A nanobody against a CBS domain protein from Pseudoxanthomonas

A tyrosine on a surface loop was the landmark of this site on the Pseudoxanthomonas CBS domain protein, with a helix bearing hydrophobic residues and arginines nearby. The binder was a nanobody, numbered here sequentially along its chain, as is the target. All structures and outcomes below were predicted by computer, and none was tested experimentally.

Target: MKVRDVMNPDACVVSLDDTAQQAATLMAENDIASLPVVDEGQLAGVVSDRDIALNVVAEGRSASTSVRDVMTSRAIYCIDDEDVDDVLSRMARLASNRLPVVDHGGKLVGILIRR

Starting nanobody: QVQLVESGGGPVEAGGSLRLSCAASGRTSSIQEMAWFRQAPGKEREFLSVLNVLFGRTSIADSVKGRFTMSRDPAKITVYLQMNGLKPEDTAVYYCAAAEFPSIGPDPGVFEDSDWGQGTQVTVSS

The two are predicted to dock like this:
Amino acid sequence: MKVRDVMNPDACVVSLDDTAQQAATLMAENDIASLPVVDEGQLAGVVSDRDIALNVVAEGRSASTSVRDVMTSRAIYCIDDEDVDDVLSRMARLASNRLPVVDHGGKLVGILIRR
Amino acid sequence: QVQLVESGGGPVEAGGSLRLSCAASGRTSSIQEMAWFRQAPGKEREFLSVLNVLFGRTSIADSVKGRFTMSRDPAKITVYLQMNGLKPEDTAVYYCAAAEFPSIGPDPGVFEDSDWGQGTQVTVSS
């Protein structure tokens, strides 16, 4: 069974040019702590509530600061044709139960959620 | 769990060379990336280099490009950092890290979900 067979294809994301406020609003509305960041559909990184707290609020920056200037975290990811049991086994040691899924071209195609 | 042991550090004169190694043990078959970092006293941990196991690619930080080179032993999960033209500002504890997932992002120096070694001290005298 492949990751693409079990992933959620409707991932909640932001773009590099969205604002910190837009990212924080999506986090609050969806009760999630981080969002994949895309650039024309390509996975470019991750932005977290911690990034916003430290790089916007603590620095006295505007809520309109772009996600590209806020994000510092790497997005770890998996590929959509990987064996899902192998990926889930590796995920068991992560702090997060959510993993971006990309195709072989680097396009974000979903999110894998571990129960 | 992956255990990482760095070695090869020590004192060296300015202009000299050192080769660090990092041997991995434990669940090494799941390693997808390995990286070198350093931390000087009172400073933030600094990314130096990463090797992607899936693609065999290495990347090196601009601050040490031309002087430092990352490589691996193809027969085992051991990576090396060759450091040439050493300067007093290269004095730091050098760390190896291993990750079970490939990654992308603006700051390659973030390895939050990684296993880390205990580090090896490099001291460059002027």

At the start, CDR3 supplied most of the interface, running alongside the target's A75 and Y77 and reaching across to the helix at R90 to L94. Each design added mutations to the incumbent, the best sequence up to that point.

1. F101L and P102Y, neighbors in CDR3, gave a large predicted loss. F101 had rested against the target's I76, R90, M91, L94 and L99, while P102 lay on Y77 and formed a main-chain hydrogen bond with it. The variant could not be placed reliably. Leucine may have filled the hydrophobic patch less well, but the two mutations could not be judged separately.

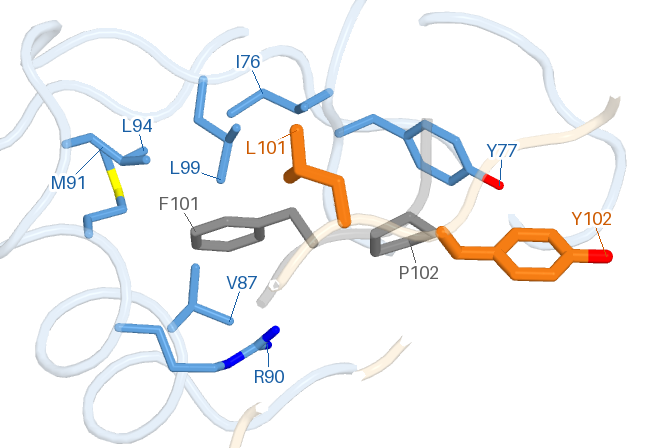
F101L and P102Y overlaid on the earlier pose near I76, Y77, M91 and L94, with old side chains gray, new ones orange and target residues blue. The close-ups each come from a single predicted structure, whose polar contacts are dashed; only those that persist from model to model count as bonds in the text.

2. The calculation strongly disfavored E100D with G105E, both in CDR3. E100 had formed a salt bridge with the target's R93 and a hydrogen bond involving the backbone with R90, and G105 had grazed A44, G45 and R74. No dependable pose emerged. Aspartate might have been too short for the bridge, or glutamate too bulky for the glycine's place.

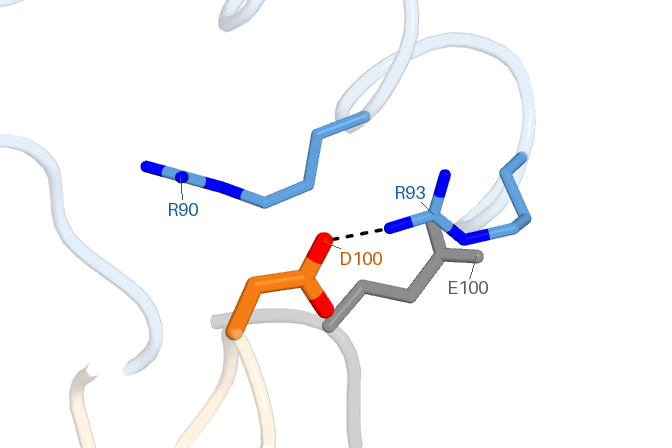
E100D beside the target's R90 and R93.

3. R27E in CDR1 with F101R in CDR3 scored far below the incumbent. R27 had sat near the target's R93, so reversing its charge could have relieved repulsion, but F101R put a positive charge where a ring had met a largely hydrophobic surface. That seemed the likelier problem, although the pose was too uncertain to tell.

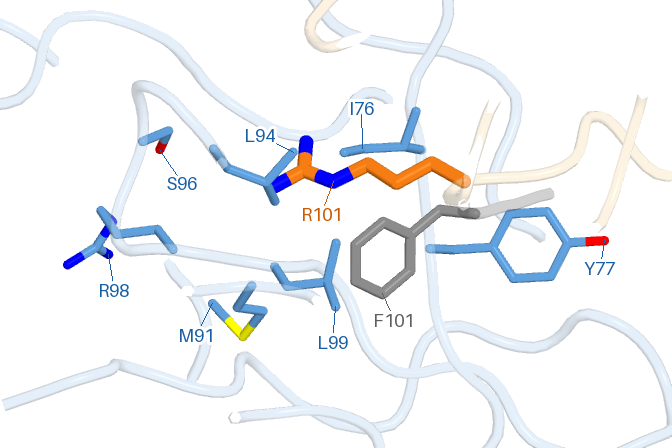
F101R overlaid on the earlier pose near the target's I76, M91, L94 and L99.

4. With S103N and F111H in CDR3, the nanobody was less likely to bind, by the model. S103 had hydrogen-bonded to the target's R74 and lain against R74 and I76, whereas asparagine only brushed R74. Position 111 made no consistent contact in either form. The P102 backbone bond to Y77 and the P106 contact with M71 also went, suggesting that the loop had shifted.

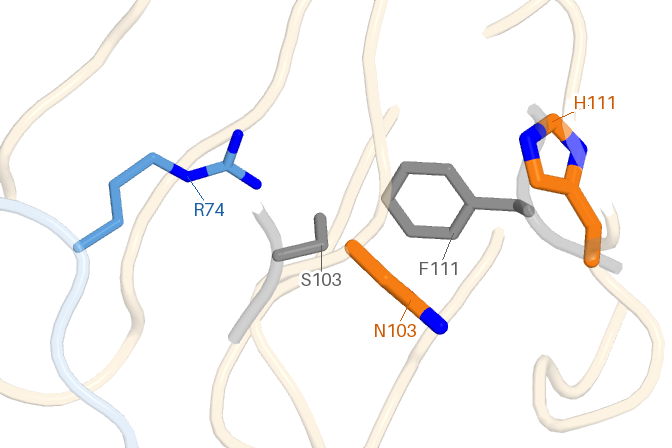
S103N and F111H with the target's R74, the old binder overlaid on the new pose.

5. R27D in CDR1 and P106L in CDR3 were expected to reduce affinity sharply. Aspartate removed the positive charge near the target's R93, and leucine replaced a proline that had leaned on M71. The model found no convincing arrangement. Proline restricts the backbone, so its removal may have loosened CDR3.

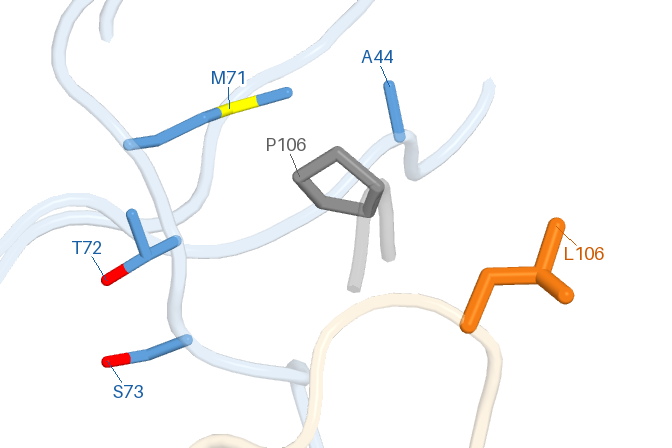
P106L overlaid on the earlier pose near the target's A44, M71, T72 and S73.

6. The CDR3 pair I104L and P106H brought a steep predicted loss. I104 had nestled against the target's L43 and Y77 while its backbone bonded to that of A75, and P106 had touched M71. The variant's position was unresolved. Either leucine's different branching or the missing proline could have unsettled this stretch.

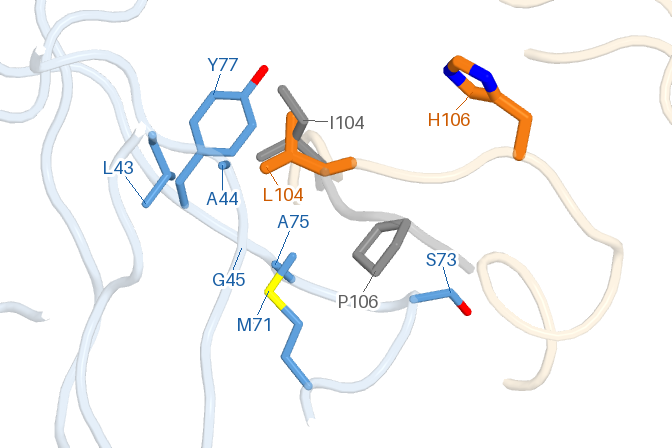
I104L and P106H near the target's L43, M71, A75 and Y77.

7. Q32K in CDR1 with P102Y in CDR3 scored above the starting design and became the incumbent. Y102 kept the backbone bond and packing with the target's Y77 and extended onto I79. Position 32 traded a glancing contact with R90 for one with E82. The added hydrophobic contact plausibly helped, though lysine near an acid may have too. Since P102Y was tolerated here, suspicion for design 1 shifted toward F101L.

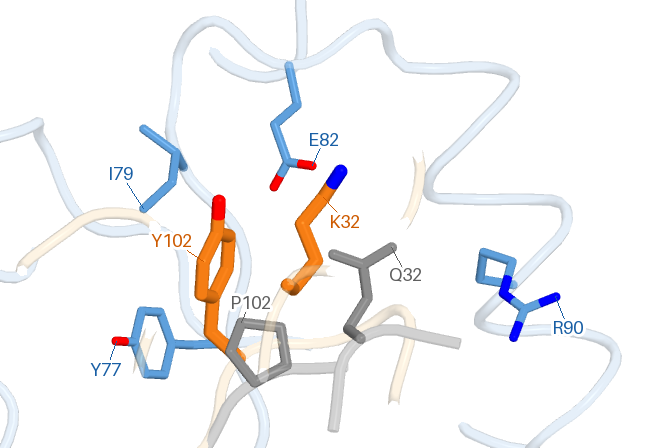
P102Y and Q32K with the target's Y77, I79, E82 and R90.

8. L54H in CDR2 and G109R in CDR3 gave a predicted gain, and both were carried forward. H54 retained leucine's contact with the target's I79 and added packing and a hydrogen bond with its H104. G109 had scarcely reached R74, but arginine lay against it and hydrogen-bonded to the backbone of T72. Arginines can stack despite their like charges, particularly when exposed to water. Elsewhere, the binder's K32 formed a salt bridge with E82, I104 packed against A75 and V110 against R74, while S103 lost its hold on R74 and I76. The gain could not be assigned to either mutation alone.

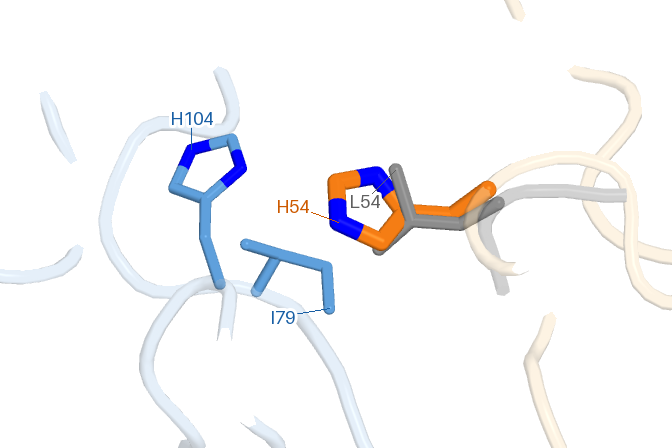
L54H beside the target's I79 and H104.

9. F101L with P106F, both in CDR3, was disfavored by the calculation. Leucine kept the target's I76, R90 and L94 but no longer reached M91 or L99. P106 had no lasting contact in this incumbent, and phenylalanine merely skimmed R74. The binder's R109 and V110 lost their grip on T72 and R74, and new contacts from H54, F55 and D107 apparently did not compensate.

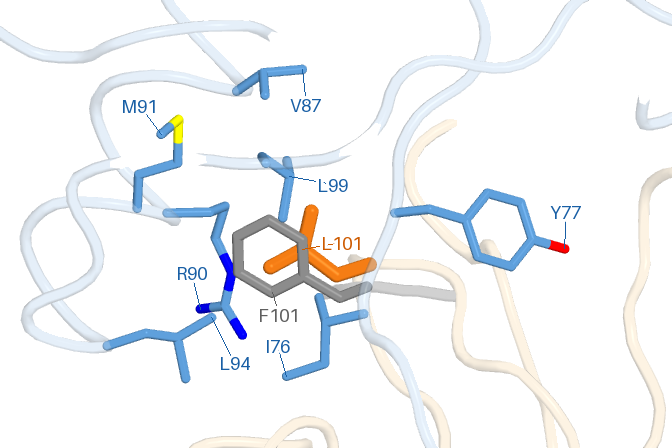
F101L among the target's I76, R90, M91, L94 and L99.

10. G56N in CDR2 plus P106F in CDR3 made binding much less likely, by the model. Neither position held a stable contact before or after, so direct interactions did not explain the result. The binder's R109 and V110 again let go of the target's T72 and R74, perhaps because replacing glycine or proline had altered a loop's shape.

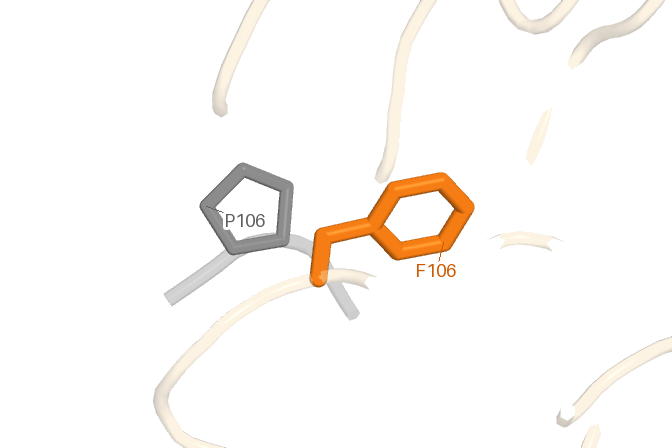
P106F, with no target residue close enough to be drawn.

11. Combining F101L and V110I in CDR3 produced a large predicted loss. Leucine held only R90 and L94 of the target patch that phenylalanine had covered. V110 had packed against R74, whereas the larger isoleucine only grazed I76, and the binder's R109 lost its bond to T72. Both mutations preserved hydrophobicity, which suggested that shape mattered as well.

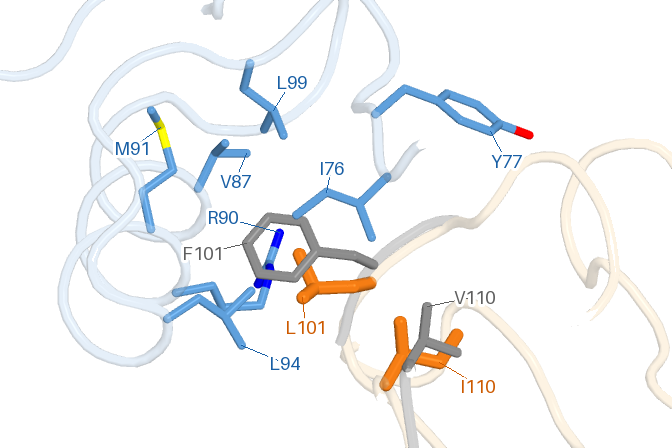
F101L and V110I, shown with the target's I76, R90, M91, L94 and L99.

12. V110T and D113E in CDR3 scored below the incumbent. Threonine, similar in size to valine but polar, kept only a faint contact with the target's R74, and glutamate lost aspartate's marginal one with L94. The binder's S103 returned to R74 and P106 to M71, but I104 stopped packing on A75 and R109 released T72. The loop seemed to have slipped toward its earlier arrangement.

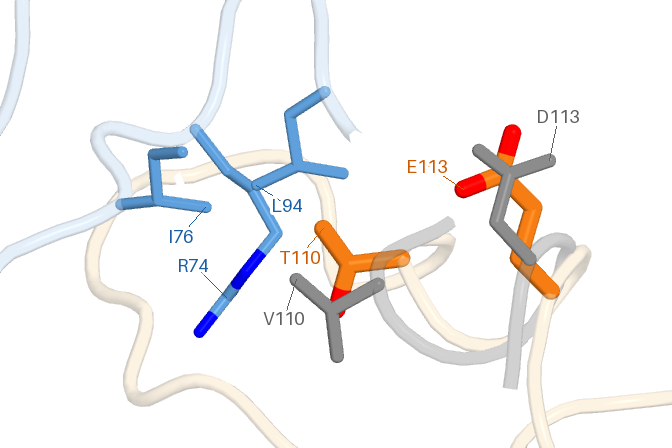
V110T and D113E with the target's R74, I76 and L94.

13. F101L with S114A in CDR3 was expected to lower affinity greatly. Leucine again gave up the target's I76, M91 and L99, and position 114 had no regular contact either way. The binder's R109 and V110 came away from T72 and R74, while K32 gained packing with E82 and D107 with R74. F101L was never tested alone, but its repeatedly smaller footprint made it the probable cause.

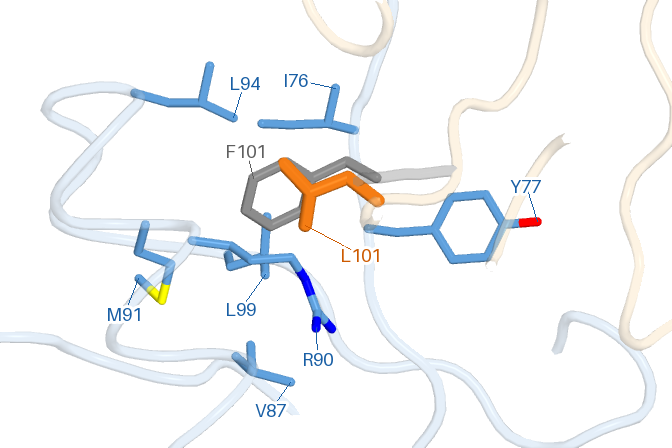
F101L facing the target's I76, R90, M91, L94 and L99.

14. K32P in CDR1 and F101Y in CDR3 were heavily disfavored by the calculation. K32 had paired with the target's E82, albeit close to the like-charged R90. Proline could not make that bridge and would constrain the backbone, while tyrosine brought a hydroxyl to F101's hydrophobic patch. Without a trustworthy pose, either remained a possible cause.

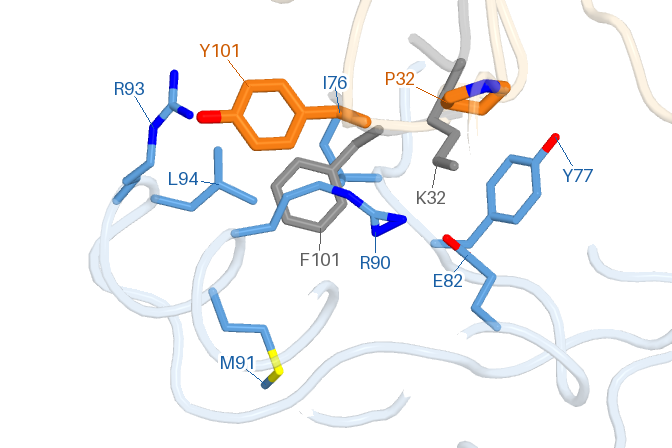
F101Y and K32P with the target's I76, E82, R90, M91 and L94.

15. F55V in CDR2 with D107Q in CDR3 fell far below the incumbent in the prediction. F55 had spanned the target's Y77, I79, H104 and G105, and valine kept none of these contacts, presumably being too small. Position 107 went from brushing R74 and A75 to resting on T72. The binder also lost hydrogen bonds from N52 to Y77 and from R109 to T72, along with I104's packing on A75, although S103 and P106 regained R74 and M71.

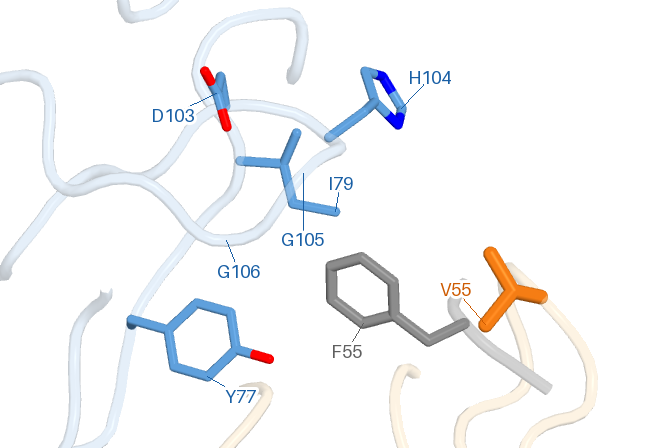
F55V near the target's Y77, I79, H104 and G105.

16. F101I and I104A in CDR3 led to a severe predicted loss. I104 had covered the target's L43, A44, A75 and Y77, and F101 the patch around M91. Both replacements were smaller and probably left those surfaces underfilled, but the model gave no reliable pose to confirm it.

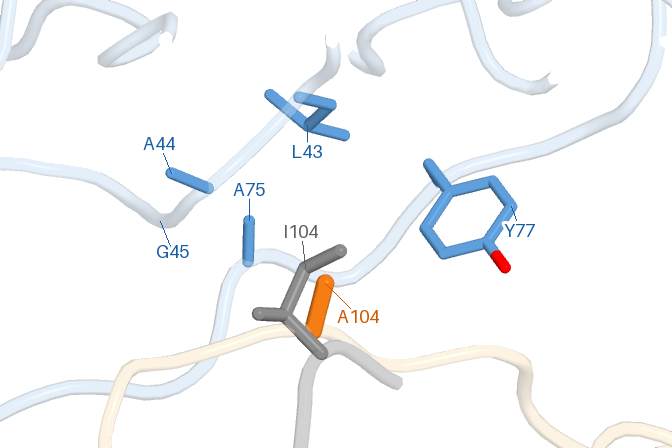
I104A beside the target's L43, A44, A75 and Y77.

Design 8 was the best overall, carrying Q32K, L54H, P102Y and G109R. It scored far above the start, though its predicted interface was only moderately confident.

Final nanobody: QVQLVESGGGPVEAGGSLRLSCAASGRTSSIKEMAWFRQAPGKEREFLSVLNVHFGRTSIADSVKGRFTMSRDPAKITVYLQMNGLKPEDTAVYYCAAAEFYSIGPDPRVFEDSDWGQGTQVTVSS

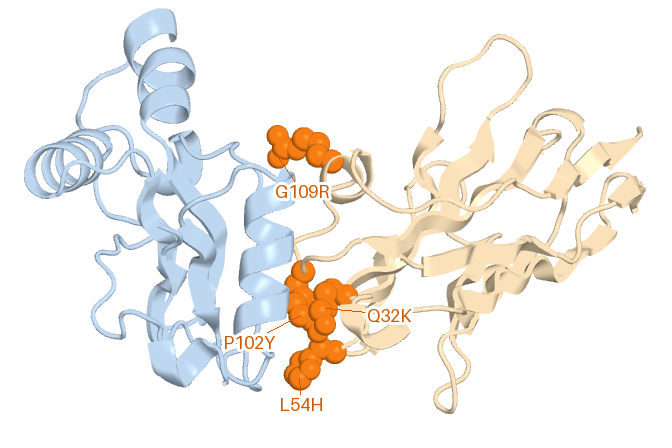
The final complex, with the target pale blue, the binder pale orange and the side chains that differ from the start as orange spheres.

The predictions favored a binder whose CDR3 paired its backbone with the target's A75 and Y77, with phenylalanine at 101 over I76, M91, L94 and L99, tyrosine at 102 across Y77 and I79, and isoleucine at 104 against L43. In CDR2, they favored a large aromatic at 55, histidine at 54 beside the target's H104, and asparagine at 52 bonded to Y77. Around this core, the preferred design had glutamate at 100 for R93, lysine at 32 for E82, and arginine at 109 and valine at 110 to hold T72 and R74. Mutations were always tested in pairs, so these preferences are inferences. They argued against replacing F101, shrinking F55 or I104, and removing P106, and against judging a substitution safe merely because it looked conservative.